Student: A glycine starts an otherwise highly charged loop on our target, the FAD assembly factor SdhE from Gammaproteobacteria. What does a nanobody need at this site?

The target is: MSDIGAIELKRLRWRCRRGMRELDQLMERFLDRAFAAASDEDRALFLKVLDTEDDILWRWCMGRERPEDPALAGFVDRLLSLPP

The starting nanobody is: EVQLLESGGGEVQPGGSLRLSCAASGFTVSTSQMSWYRQAPGKQREWVSVIQPTGFTAYAESVKGRFTISRDNAKNTLYLQMSSLRAEDTAVYYCAKEELVGNIYEPAYWGQGTLVTVKP

Predicted complex (target, then binder):
Amino acid sequence: MSDIGAIELKRLRWRCRRGMRELDQLMERFLDRAFAAASDEDRALFLKVLDTEDDILWRWCMGRERPEDPALAGFVDRLLSLPP
Amino acid sequence: EVQLLESGGGEVQPGGSLRLSCAASGFTVSTSQMSWYRQAPGKQREWVSVIQPTGFTAYAESVKGRFTISRDNAKNTLYLQMSSLRAEDTAVYYCAKEELVGNIYEPAYWGQGTLVTVKP
Repeated sequence: MSDIGAIELKRLRWRCRRGMRELDQLMERFLDRAFAAASDEDRALFLKVLDTEDDILWRWCMGRERPEDPALAGFVDRLLSLPP
Repeated sequence: EVQLLESGGGEVQPGGSLRLSCAASGFTVSTSQMSWYRQAPGKQREWVSVIQPTGFTAYAESVKGRFTISRDNAKNTLYLQMSSLRAEDTAVYYCAKEELVGNIYEPAYWGQGTLVTVKP
């Protein structure tokens, strides 16, 4: 069971809603399927992704650009690997 | 040596369907970022679709819902399934292997192209 409470999950879910359908789906998918079992490192990386501007996130997800931080790049790969 | 060979183009009526193939050699499609581009007469080459090593796919707005990119890892082949074709889809279609230059992906290798003509 996640250490994060219901209020924190609700706040994270709000942060997942960016107004771009594809990004919303990716973020919510991770939150729903992987966040509770994720390591502290992966949870922190997810928070970094949530803090990233939509233009930059889109370029990462569309395969136009790769994050310079290898840990973040690896996390984005894991995010994109989750089935719809 | 990286090689890409497109096939499957031809003439089709509006509303029709075609499947394009891109046979690859010299590298592994499943671990590469692969894309389709197209070039209409007198126009610049434009991006159509991408499939990433992760399996994530994305499409240009003009083809979203009508085109599907996929790959067959056993055959080392990239596909573009096109449906509900329109006259404006008439173009030479190219597959590309993208490579990372710094942190930016760019098409690095192209096939020769295959012509798709949607007759009025």

Tutor: That glycine is target G63, numbering each chain sequentially. All structures and outcomes here come from computation, not measurement. We compare each variant with the template, the best design so far.

Student: What does L100E do in the binder's CDR3?

Tutor: Predicted affinity falls. Leucine rests against target R66, while the glutamate variant has no reliable pose. Opposite charges might attract, but nonpolar contact with that arginine seems more useful.

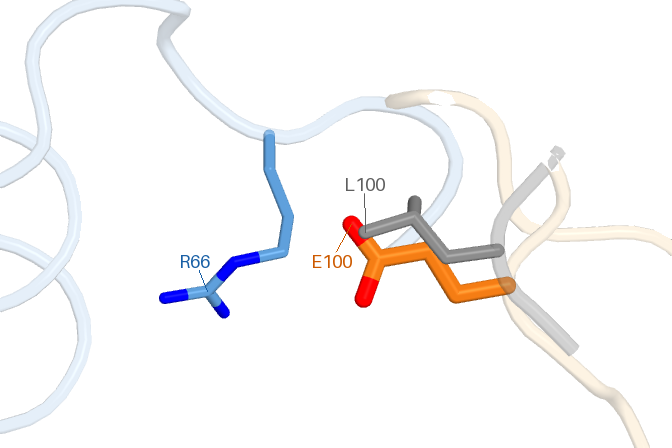
L100E beside target R66, with the old side chain gray, the new one orange and target residues blue. The close-ups each come from a single predicted structure, whose polar contacts are dashed; the text follows the consensus of the predictions, so the two can differ.

Student: And I104Q, in the same loop?

Tutor: Computed binding goes down. Isoleucine lies against target E65, and with glutamine the binder's placement becomes uncertain. A branched hydrocarbon may cover the glutamate's carbon stem better.

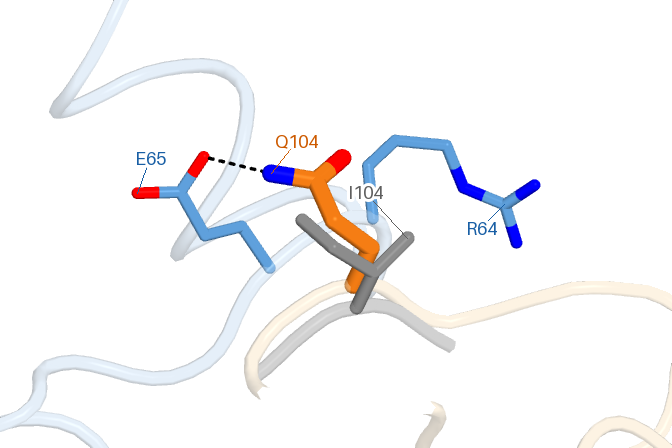
I104Q with target R64 and E65.

Student: What about A58E in CDR2?

Tutor: It is predicted to be neutral, so alanine stays. Both residues touch target M62. Glutamate also brings a like charge near target E22, without evident net cost.

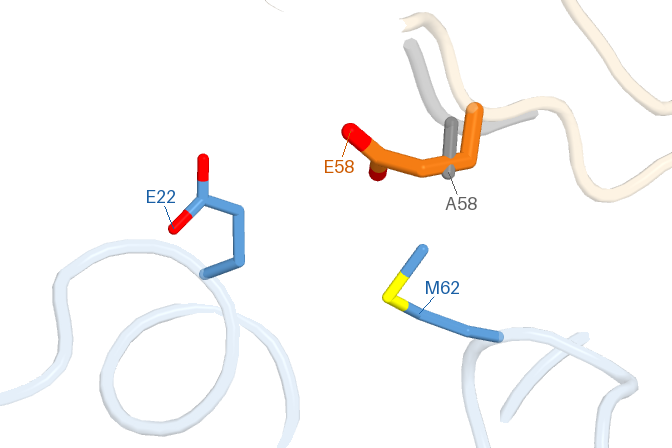
A58E with target E22 and M62.

Student: How does T54D fare, also in CDR2?

Tutor: Predicted affinity falls sharply. Threonine contacts target D77 and L80, whereas aspartate yields no dependable pose. A carboxylate probably suits neither the acidic neighbor nor the greasy one.

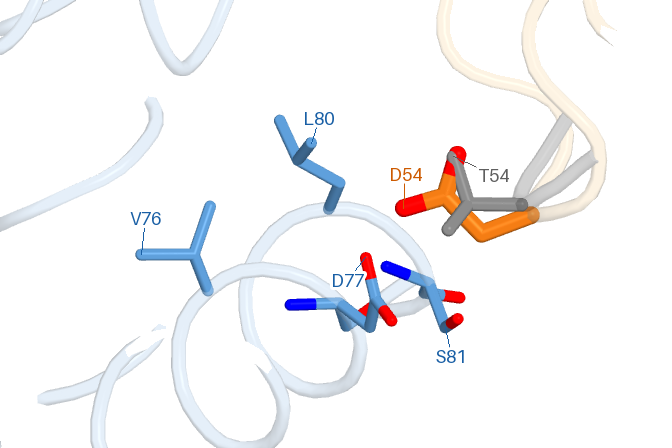
T54D laid onto the earlier pose, near target D77 and L80.

Student: And nearby Q52A?

Tutor: That is predicted to be deleterious. Glutamine hydrogen-bonds to the backbone of target C61. Alanine's methyl group cannot, which may explain why the model cannot place this variant reliably.

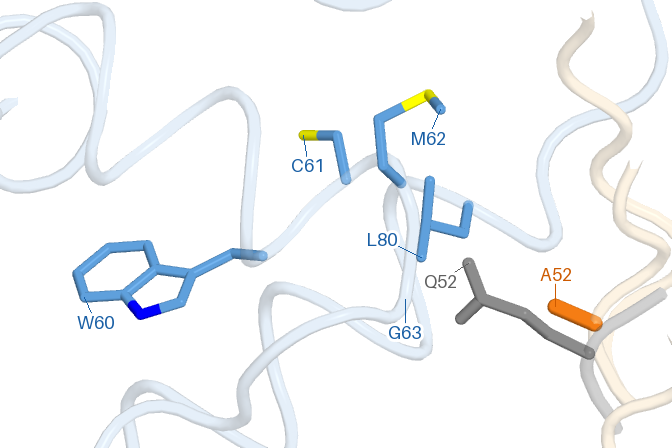
Q52A with target C61 and its neighbors.

Student: Back in CDR3, what follows from Y105A?

Tutor: Computed binding drops. Tyrosine lies along target G63 through R66, with a backbone-to-backbone hydrogen bond to R64. Alanine leaves the pose unresolved, plausibly for lack of the ring's broad surface.

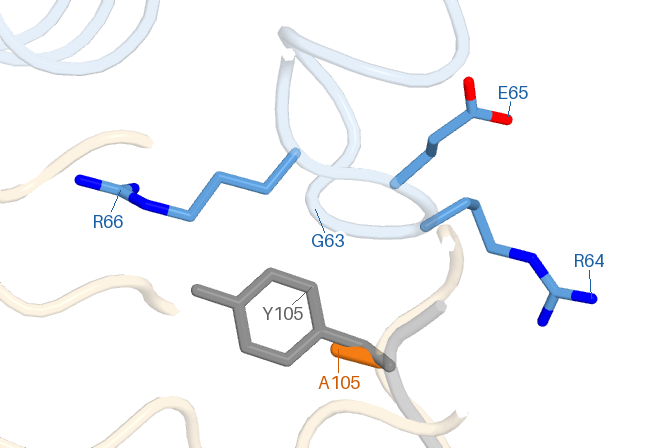
Y105A laid onto the earlier pose, along target G63 through R66.

Student: What does T54M do?

Tutor: Predicted affinity rises, and this becomes the template. Methionine keeps the contacts with target D77 and L80 and also reaches S81. A long, uncharged side chain seems to fit this helix better than threonine or aspartate.

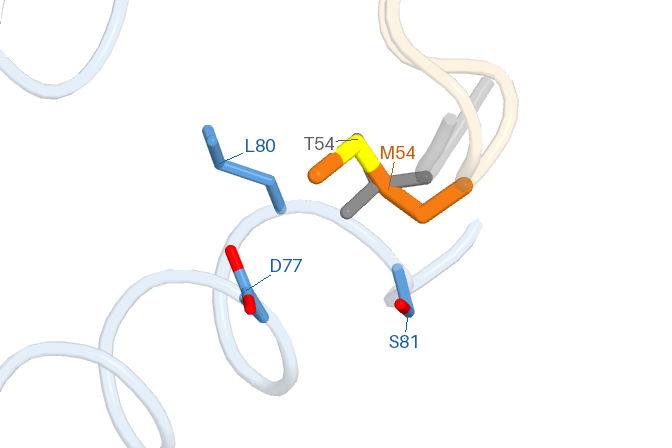
T54M with target D77, L80 and S81.

Student: And Q52R/P53S together in CDR2?

Tutor: The pair is predicted to be beneficial and is carried forward. Arginine keeps the hydrogen bond to target C61 and adds packing against C61 and M62. Neither proline nor serine at binder position 53 makes steady contact.

The pose also shifts. Binder W47 meets target W58, binder F56 meets target E22, and binder Q33 switches its hydrogen bond from the backbone of target G63 to that of M62. Binder M54 loses target D77. This variant alone cannot separate the two substitutions.

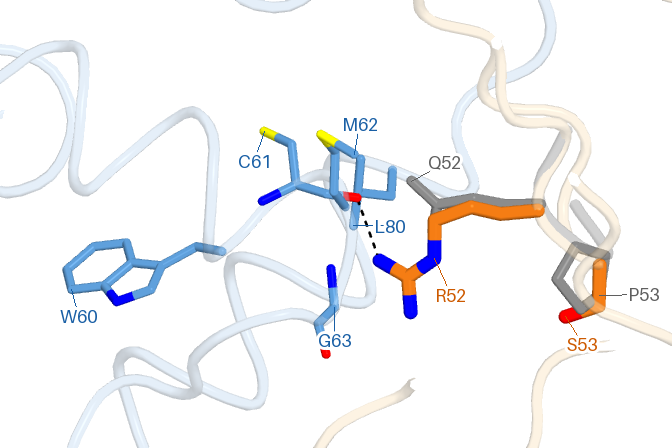
Q52R/P53S near target C61 and M62, with the old binder laid onto the new pose.

Student: What happens with Y105E?

Tutor: Computed binding goes down. Like tyrosine in this template, glutamate touches target G63 and hydrogen-bonds through its backbone to G63 and R64. Binder R52 even gains a bond to the backbone of target W60, so the contacts don't explain the loss.

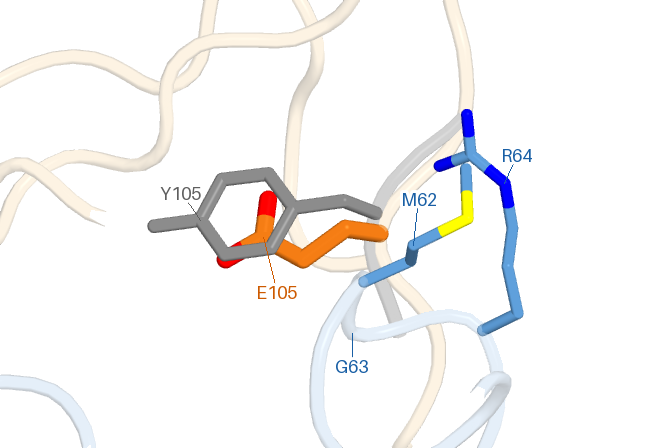
Y105E with target M62, G63 and R64.

Student: How about R52S?

Tutor: It is predicted to be strongly deleterious. No convincing pose remains, and serine is probably too short to reproduce arginine's hydrogen bond to target C61 and its packing against M62.

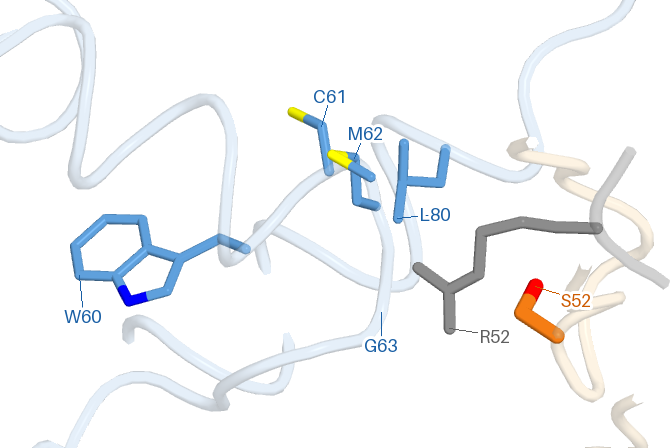
R52S with target W60 through G63.

Student: And F56N, further along CDR2?

Tutor: Predicted affinity falls steeply. Phenylalanine sits against target E22, C61 and L80, while the asparagine variant cannot be placed with confidence. A small polar amide is likely a poor cover for this partly hydrophobic patch.

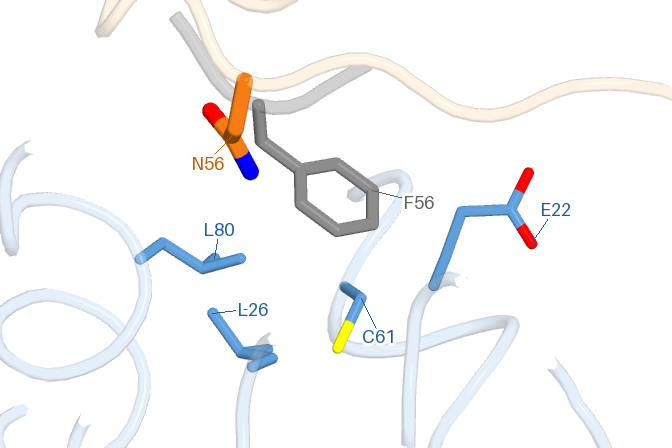
F56N laid onto the earlier pose, near target E22, L26, C61 and L80.

Student: What does R52Y give?

Tutor: A large drop in computed binding. Arginine's contacts with target C61 and M62 give way to an uncertain pose. Bulk alone seems insufficient, since a rigid ring lacks arginine's flexibility and array of hydrogen-bond donors.

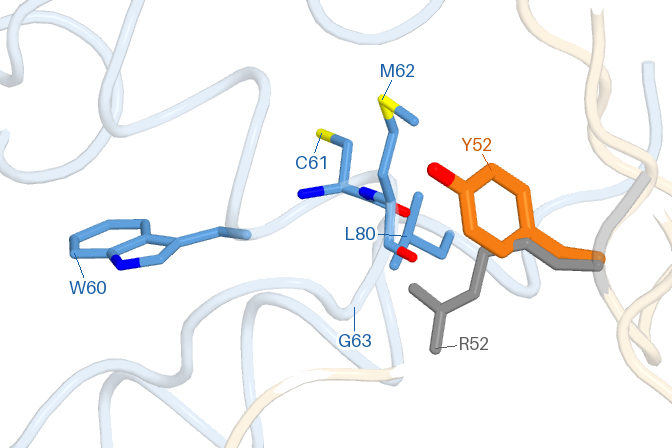
R52Y laid onto the earlier pose, near target C61 and M62.

Student: And R52T/E98Q, spanning CDR2 and CDR3?

Tutor: Together they are predicted to be highly deleterious. In the template, binder R52 bonds to target C61 and binder E98 forms a salt bridge with target R64. The variant has no trustworthy pose. Lost reach and lost charge could both matter, in unknown proportions.

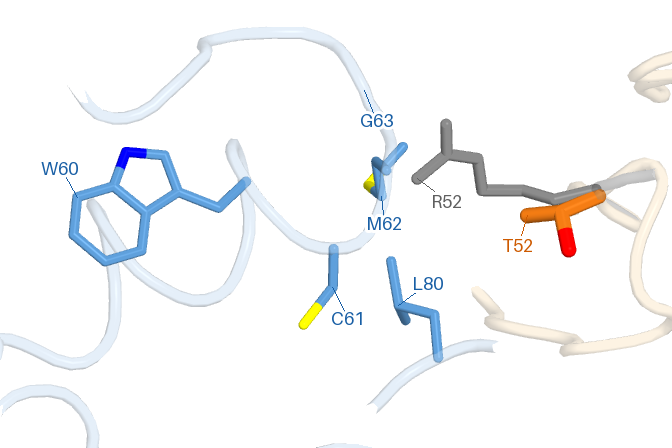
R52T laid onto the earlier pose, near target W60 through G63.

Student: What about A58H?

Tutor: Computed binding goes far down. Alanine now nestles against target E22 and W58, and histidine leaves the placement unclear. Its ring may crowd a spot where flexible glutamate is tolerated in the starting design.

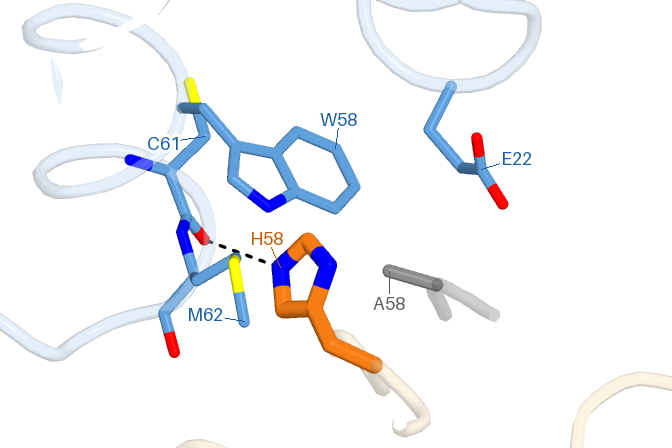
A58H with target E22, W58 and M62.

Student: How does Y105L compare?

Tutor: Predicted affinity falls. Leucine preserves the backbone hydrogen bonds to target G63 and R64 but loses the packing against G63, and binder R52 stops packing against target C61. With alanine and glutamate also unfavorable, the aromatic ring seems to matter.

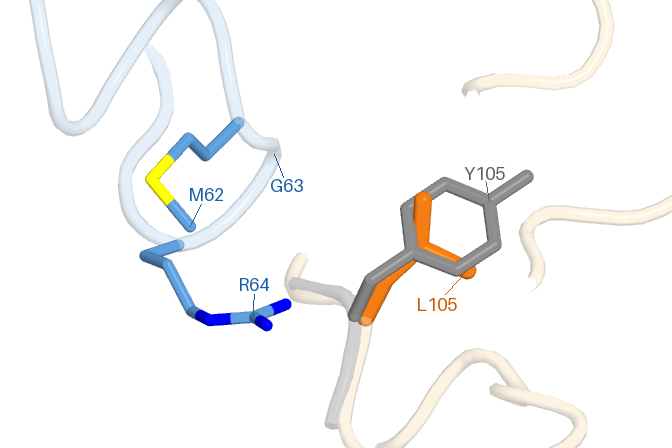
Y105L with target M62, G63 and R64.

Student: And R52Q, restoring the original residue?

Tutor: That reversion is predicted to be deleterious. Glutamine still bonds to target C61 but leans on G63 instead of C61 and M62. The pose shifts, separating binder W47 from target W58 and binder F56 from target E22, though some starting contacts return. Because binder S53 remains, this isolates a contribution from arginine.

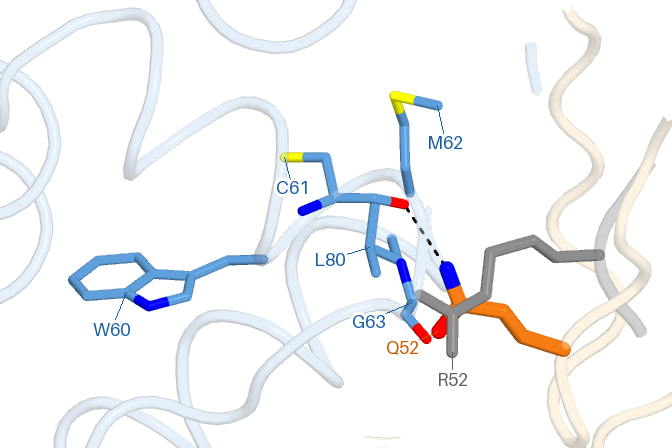
R52Q with target C61, M62 and G63.

Student: What does A58G do?

Tutor: Computed binding goes up, making this the template. Alanine's contacts with target E22 and W58 disappear, and glycine only grazes M62. Binder R52 trades packing against target C61 and M62 for a hydrogen bond to the W60 backbone. Binder Y37 gains one to target R64, and binder Q33 moves its bond from target M62 back to G63. Removing the methyl group may let the surfaces settle together.

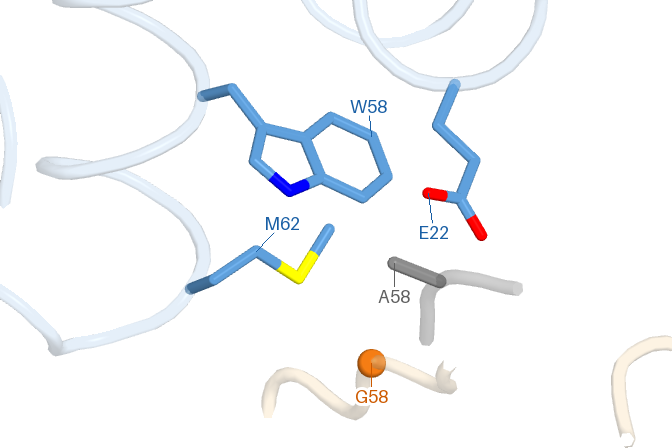
A58G with target E22, W58 and M62.

Student: And V101R in CDR3?

Tutor: It is predicted to be neutral, so valine stays. Neither side chain makes lasting contact with the target, which probably explains the indifference.

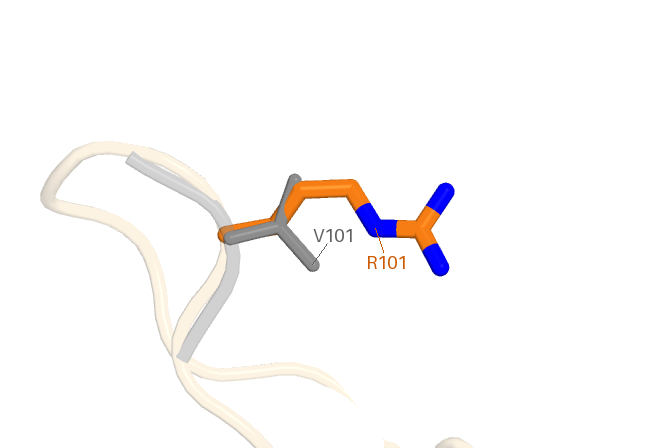
V101R, with no target residue close enough to draw.

Student: Which design is best overall?

Tutor: The one carrying Q52R/P53S/T54M/A58G. Its predicted binding is far better than the start's, with moderate confidence in the modelled interface.

Its sequence is: EVQLLESGGGEVQPGGSLRLSCAASGFTVSTSQMSWYRQAPGKQREWVSVIRSMGFTGYAESVKGRFTISRDNAKNTLYLQMSSLRAEDTAVYYCAKEELVGNIYEPAYWGQGTLVTVKP

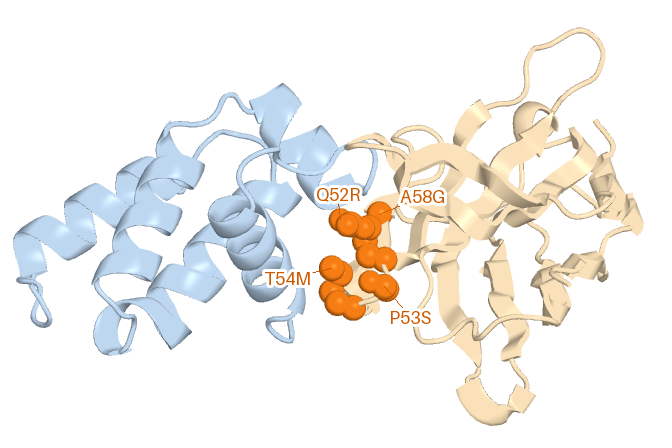
The final complex, with the target pale blue, the binder pale orange and side chains that differ from the start as orange spheres.

Student: So what does this target want from a binder?

Tutor: In CDR2, the predictions favor arginine at 52 to reach the backbone of target W60 and C61, methionine at 54 along target D77, L80 and S81, and phenylalanine at 56 over target C61, M62 and L80. At 58 they favor glycine.

In CDR3, they favor hydrophobic L100 and I104 and aromatic Y105 against the target's charged loop. Polar contacts complete the model: binder N103 pairs with the backbone of target R66, binder Y37 and E98 engage target R64, and binder K64 forms a salt bridge with target E22, though none of these is tested alone.

They disfavor shorter or aromatic side chains at binder position 52, acids at 54, 100 or 105, polar amides at 56 or 104, histidine at 58, and losing the ring at 105.